# Reading a minibinder interface, one mutation at a time

Our target is the Gar1-like small nucleolar RNP protein from Thermococci.

Target sequence: MKRLGRVSHYAKQGFLILRSNWIPSLNDPVVDKDLQLVGIVKDVFGPVKMPYIAVKPRVKAPEKYVGQVLYIDERKRKKETQKKKGKKFKRKRPAPRRRG

Starting minibinder sequence: SMTVEEAVNQKIDRLERVGLLKTRAFKRRVMRILRNAFQELARGGKRATLLFKDDSGEPWYVKISGDDLN

Predicted complex (target, then binder):
């Protein structure tokens, strides 16, 4: 599992809010230190260096996680397919240039 | 499920609650960026990552999802 960050608060719309030093994927499974599922990543926004992460809880009494460190469970992580512009570089041999 | 406008407003509300939308001009710019991106997701996309700069020139990520659209 990979450390995501410490929960700063439980927001009124039902999200655990934390700051992280890296960018998770949406819907990443979020667990506590004991690998218990806490929720899923629903929102990522703000400065690239320290984004805000909103976690939708999947547990009772989610406010108890305020102040606790949460993690991404990489083993349950769904593969995220992003559009990648894969360009096949076909390098043609450069034609010799001759000056007359 | 949400309309594009509802999704934009919800995201803007989250940004405002943490104090990240410091000027009216920046808020309007972020709203425009979000609206365009959610409109693309409404056509069948799943996710987008938006990269732009805030008022201080600092780069931002905003991730959005189409899961709640429609």
């Amino acid at each position: 599992m990979k450390r995501l960050g410490r929960v700063s608060h439980y927001a009124k719309q039902g999200f655990l809010i934390l700051r992280s030093n890296w960018i998770p994927s949406l819907n990443d499974p979020v667990v506590d230190k004991d690998l218990q599922l806490v929720g899923i990543v629903k929102d990522v926004f703000g400065p690239v260096k320290m984004p805000y992460i909103a976690v939708k809880p999947r547990v009772k009494a989610p406010e108890k996680y305020v102040g606790q460190v949460l993690y991404i469970d990489e083993r349950k992580r769904k593969k995220e397919t992003q559009k990648k512009k894969g360009k096949k570089f076909k390098r043609k041999r450069p034609a010799p240039r001759r000056r007359g | 499920s949400m309309t594009v406008e509802e999704a934009v407003n919800q995201k803007i509300d989250r940004l405002e609650r943490v104090g990240l939308l410091k000027t009216r001009a920046f808020k309007r710019r972020v709203m425009r960026i979000l609206r365009n991106a959610f409109q693309e997701l409404a056509r069948g996309g799943k996710r987008a990552t938006l990269l732009f700069k805030d008022d201080s020139g600092e780069p931002w990520y905003v991730k959005i999802s189409g899961d709640d659209l429609n």

None of these binders has been made or assayed, so every structure and binding outcome is a prediction.

## 1. L15M

We begin in the binder's first helix. Should the binder carry L15M, its predicted affinity rises sharply. Leucine rests against target F45, and so does methionine, so the partner is unchanged. Perhaps the flexible, unbranched chain fits that aromatic ring more closely. This variant becomes the template, the best design so far and the one we build on.

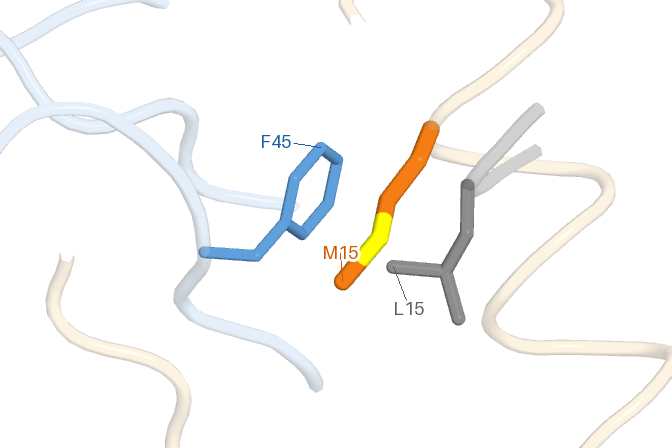
L15M beside target F45, with the old side chain in gray, the new one in orange and the target in blue. In every panel, a dashed line is a polar contact in that particular model; the description keeps to bonds found in a majority of the models.

## 2. D68Y

The D68Y variant's affinity is estimated to be lower than the template's. In a loop near the binder's C terminus, D68 forms a salt bridge with target K42, whereas tyrosine only grazes that lysine. A few contacts shift elsewhere, but the simplest reading is that a neutral ring poorly replaces a complementary charge. We keep the aspartate.

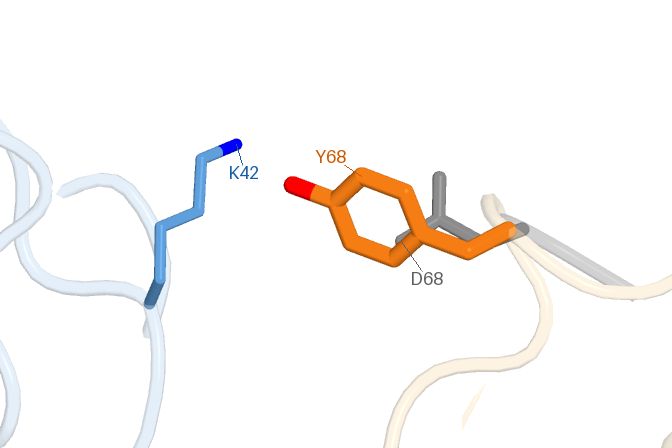
The binder's D68Y mutation next to target K42.

## 3. M15F

With M15F applied, modelled binding is greatly reduced. The binder's new phenylalanine still meets target F45, as methionine does, but the salt bridge from binder D68 to target K42 disappears. Pairing two aromatic rings takes room and the right angle, and a rigid ring here may disturb how the binder sits. Methionine stays, ahead of both leucine and phenylalanine.

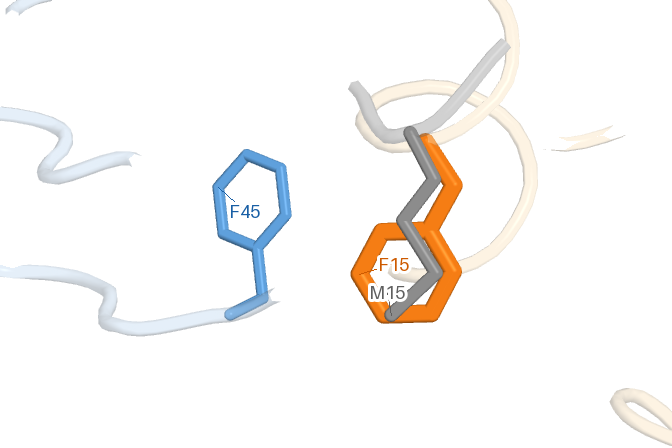
M15F on the binder, shown with target F45.

## 4. V62L

Now we move to the binder's second strand. Should it carry V62L, we expect affinity to fall. Both side chains lie against target F45, so the contacts alone don't explain the loss. Valine branches at its beta carbon and generally suits strands, and the longer leucine may fit this spot less comfortably. The template keeps V62.

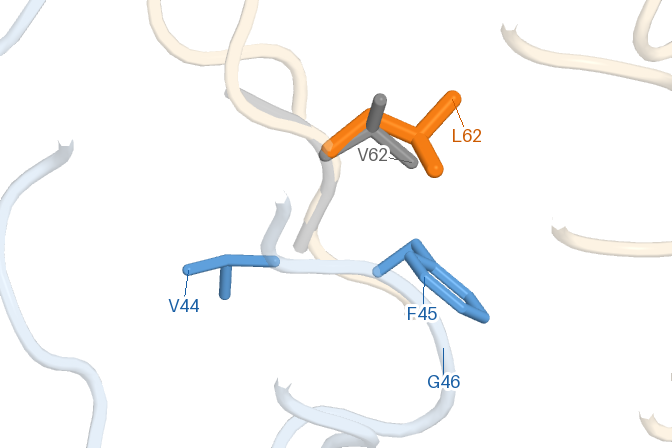
V62L with target V44, F45 and G46, the old binder overlaid on the new pose.

## 5. R14T

Back in the first helix, the R14T variant's computed affinity is below the template's. Arginine lies along target D43 and F45 and forms a salt bridge with the aspartate. Threonine still touches F45 and makes a hydrogen bond to target Q13, but it loses D43. A short, polar side chain probably covers this surface less well, and threonine is also a poor helix former. We leave this mutation behind.

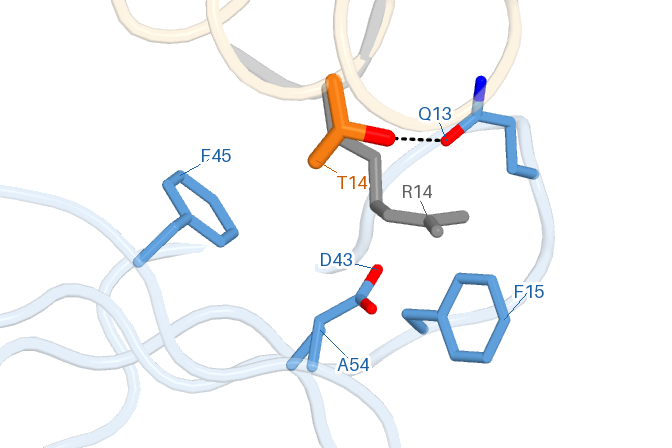
R14T among target Q13, F15, D43 and F45.

## 6. D55E

With D55E applied, binding is predicted to be maintained. Neither aspartate nor glutamate makes a lasting contact with the target from this binder loop. We have kept the charge and added a methylene group where there is apparently nothing to reach, and the template stays as it is.

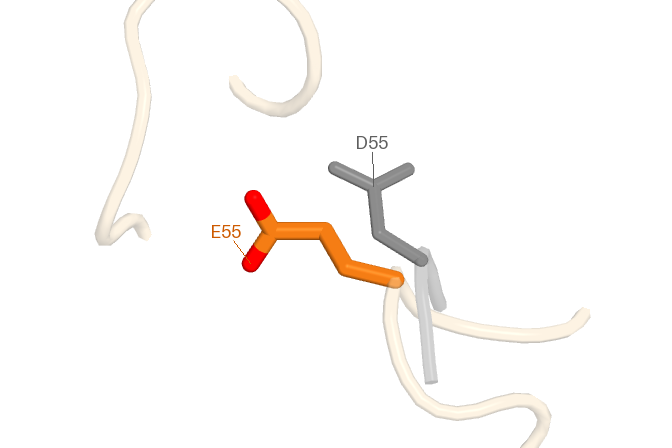
D55E with the old binder overlaid on the new pose and no target residue near enough to draw.

## 7. E58F

Should the binder carry E58F, its modelled affinity drops. From the second strand, glutamate just brushes target P47 and K49, while phenylalanine finds no stable partner. Such faint contacts hardly account for the loss. One possibility is that a large hydrophobic ring is a liability when it has nowhere to bury itself. We retain E58.

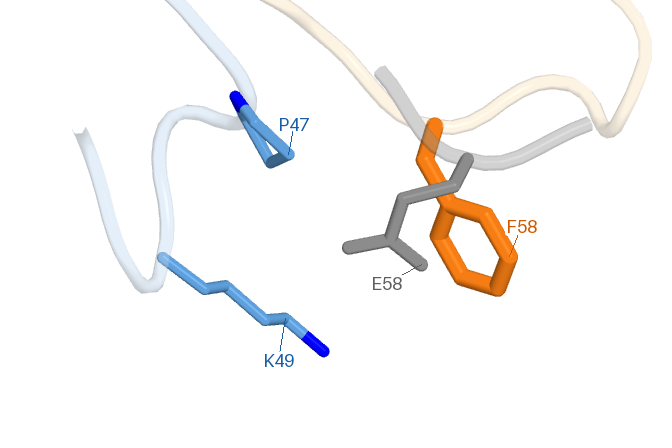
E58F near target P47 and K49.

## 8. K46W

The K46W variant's affinity is estimated to be close to the template's. In this binder loop, lysine sits near target R91, another positive charge. Tryptophan removes that pairing and leans on target E80, while binder R47 gains a hydrogen bond to the backbone of target L26. That sounds attractive, yet it brings no clear advantage, so we don't carry it forward.

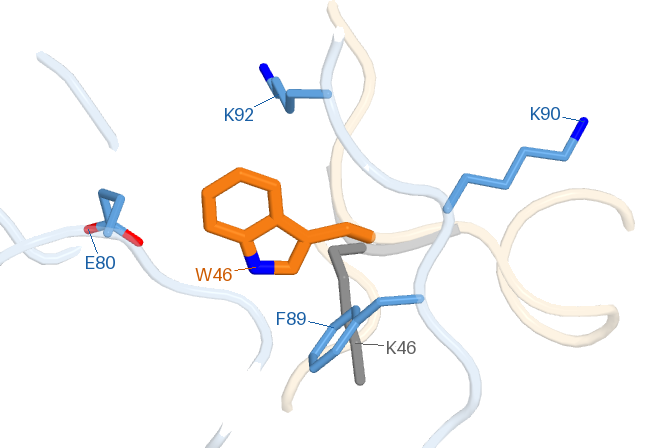
K46W with target E80, F89, K90 and K92, the old binder superimposed on the new pose.

## 9. D67W

With D67W applied, predicted binding weakens. Aspartate, in the binder's C-terminal loop, makes only glancing contact with target N27, and tryptophan settles on nothing. Binder E58 does come to rest on target P47, so the contacts offer no clear cause. We may again be paying for an unburied aromatic ring. D67 remains.

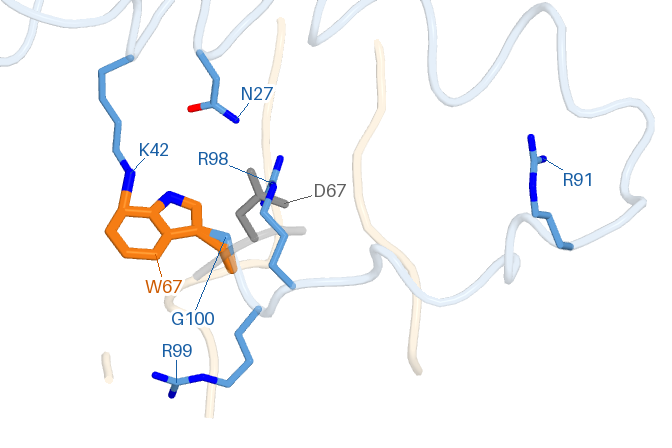
D67W with nearby target residues, including N27, K42 and R91.

## 10. R14M

Should the binder carry R14M, its affinity is expected to rise. Methionine gives up arginine's salt bridge to target D43 and keeps the contact with target F45. The surroundings adjust too: binder Q10 and L20 pick up target Q13 and P47, respectively, and binder Y61 shifts from target V48 to V44. Meanwhile, binder K63 loses its packing against target V44, and binder D68 its bridge to target K42.

Compare this with threonine. Both replacements lose the charge, which suggests that what position 14 needs is a long chain with plenty of nonpolar surface. R14M joins L15M in the template.

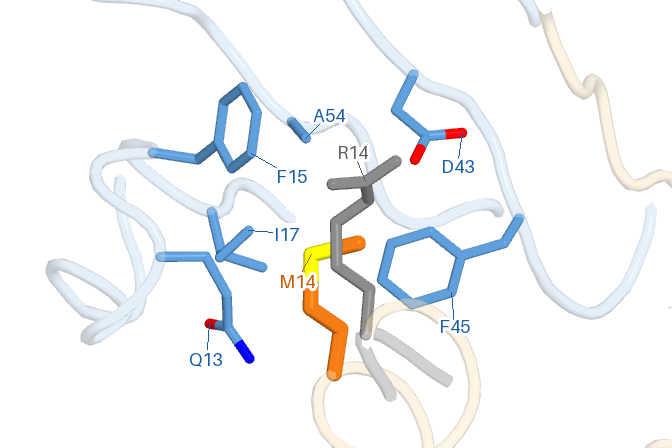
R14M surrounded by target Q13, F15, I17, D43 and F45.

## 11. L20D

The L20D variant's estimated affinity is far below that of our updated template. From the loop after the binder's first helix, leucine nestles against target F45, P47 and Y52. Aspartate holds on to Y52, even adding a hydrogen bond, but loses F45 and P47. The likely problem is that a carboxylate is costly to pull out of water and cannot cover this hydrophobic patch. We keep leucine.

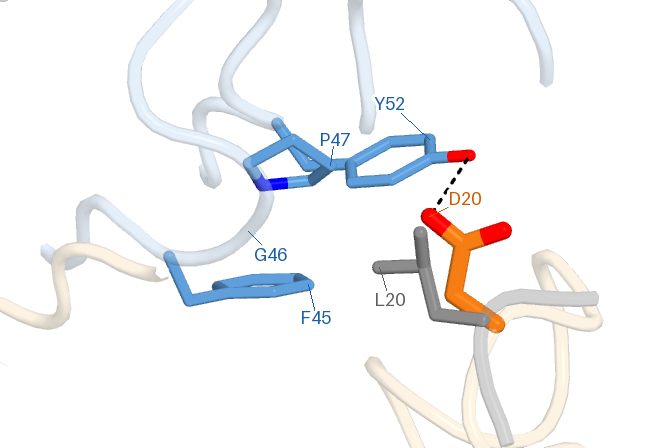
L20D facing target F45, G46, P47 and Y52.

## 12. V18S

With V18S applied, computed binding is much weaker. Valine, in the binder's first helix, sits against target Y52. Serine still touches that ring, but nearby binder L20 loses target P47. The small, polar serine offers less nonpolar surface, and we can infer that V18 and L20 work together to cover this region. Valine stays.

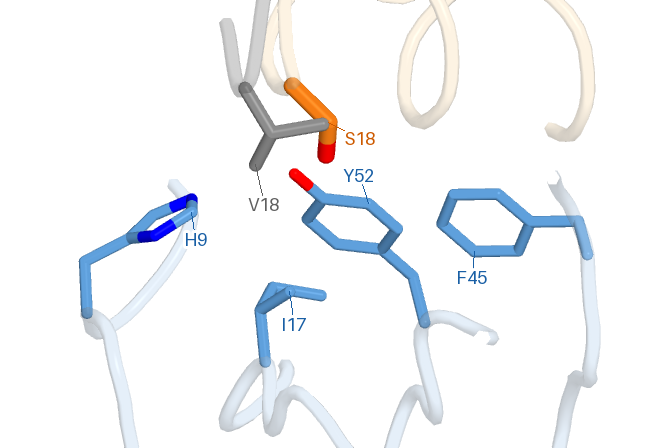
V18S alongside target H9, I17, F45 and Y52.

## 13. K11R

Should the binder carry K11R, predicted affinity goes up. Lysine, also in the first helix, both presses against target D43 and forms a salt bridge with it. Arginine retains just the salt bridge, so any benefit may lie in the quality of that pairing: its flat guanidinium group is well shaped to meet a carboxylate. We take K11R into the template.

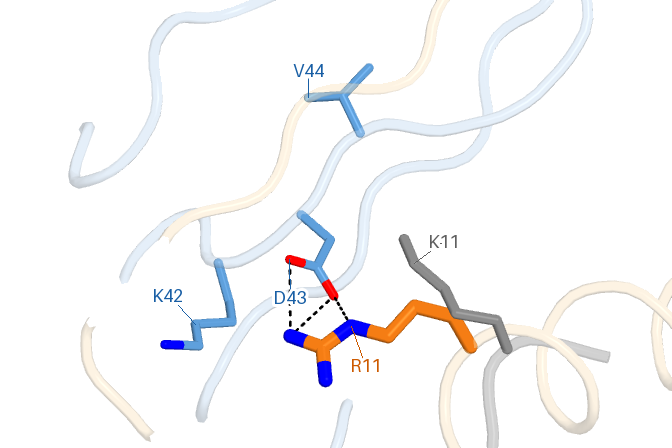
K11R opposite target K42, D43 and V44.

## 14. L51R

The L51R variant's affinity is estimated to be about level with the template's. Swapping a hydrophobic side chain for a charged one is chemically drastic, but at this position in the binder's first strand neither residue steadily engages the target. That probably explains the indifference, and we stay with leucine.

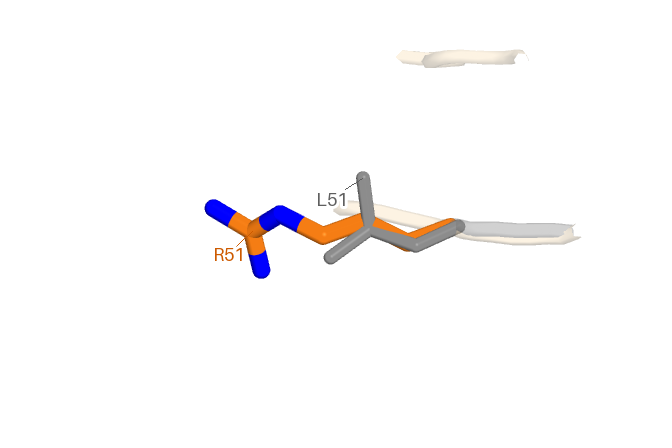
L51R on the binder, with no target residue close enough to show.

## 15. Y61V

With Y61V applied, modelled binding is enhanced. Tyrosine, in the binder's second strand, contacts target I23 and V44. Valine contacts target I23 and V48, and binder P59 now rests against V48 as well. The main-chain hydrogen bond from position 61 to target G46 survives. A compact, strand-favoring residue plausibly lets this stretch lie more snugly against the target. Y61V enters the template.

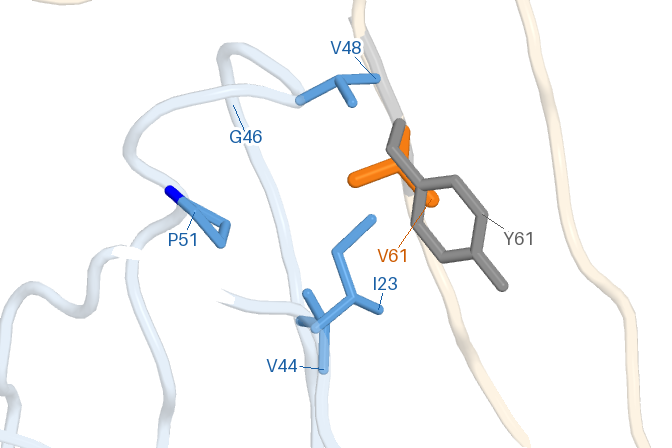
Y61V amid target I23, V44, G46, V48 and P51.

## 16. E58K

Should the binder carry E58K, its affinity is predicted to hold steady. In the present template, glutamate lies against target P47. Lysine has no persistent target contact, although binder D67 gains a salt bridge to target K42. These changes may offset each other, or position 58 may simply accept a flexible polar residue of either charge. The template keeps glutamate.

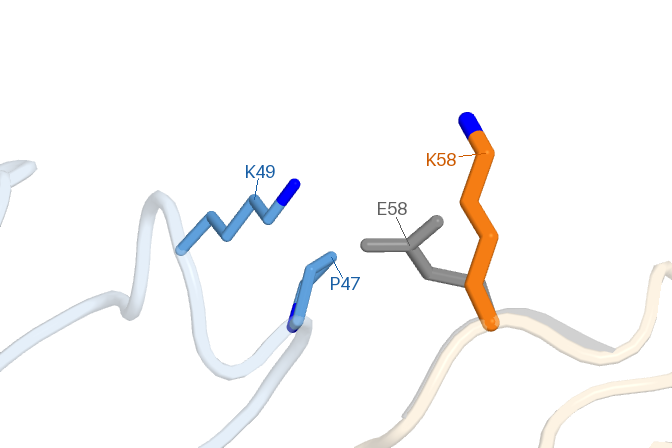
E58K in the vicinity of target P47 and K49.

## 17. P59F

The P59F variant's computed affinity is similar to the template's. In the binder's second strand, both residues touch target V48 and make a backbone hydrogen bond with it. That bond needs no particular side chain, and the larger ring seems to add little. We keep proline.

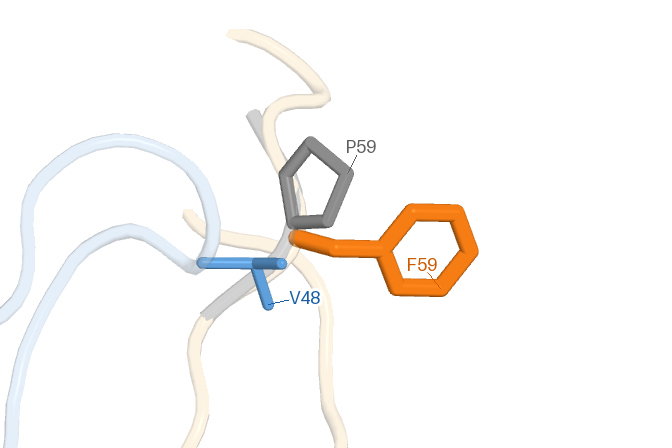
P59F adjacent to target V48.

## The resulting design

The best design overall is variant 15, which carries K11R, R14M, L15M and Y61V. It is predicted to bind far better than the starting design, and its interface is modelled with confidence.

Final sequence: SMTVEEAVNQRIDMMERVGLLKTRAFKRRVMRILRNAFQELARGGKRATLLFKDDSGEPWVVKISGDDLN

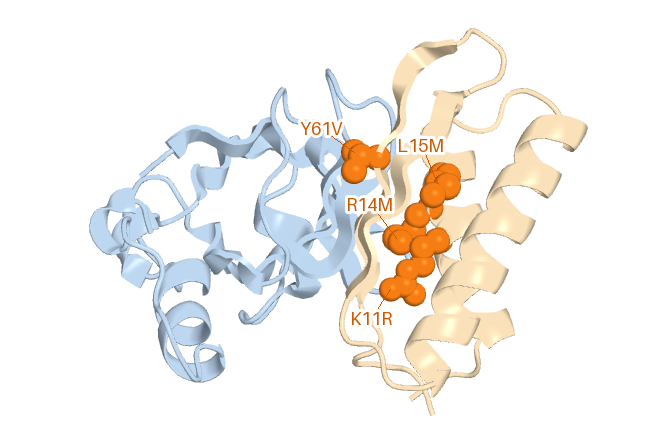
The whole final complex, with the target in pale blue, the binder in pale orange and the side chains that differ from the start as orange spheres.

## What this target wants from a binder

So what do we take away? Above all, the predictions favor well-fitted nonpolar cover over target F45, P47 and Y52. On the binder, that means flexible methionines at 14 and 15, valine at 18 and leucine at 20. The largest predicted losses come from disturbing this group, with a rigid ring at 15, a small polar residue at 18 or a negative charge at 20.

They also favor a strand whose backbone pairs with the target, joining binder positions 59, 61 and 63 to target V48, G46 and V44, respectively. Compact, beta-branched side chains suit the middle of this stretch, where valine outranks tyrosine at 61 and leucine at 62. Binder W60 lies over target G46 and P47, although no variant tests its contribution.

Charge is favored in particular places: arginine at binder position 11 facing target D43, and aspartate at 68 facing target K42. At binder position 14, however, methionine is preferred even at the cost of a salt bridge.

Finally, the predictions argue against large aromatic residues at binder positions 58 and 67, where they find no partner, and they are indifferent to the mutations tried at 46, 51, 55 and 59. The binder they favor covers the hydrophobic patch closely, keeps its strand paired and sets complementary charges alongside.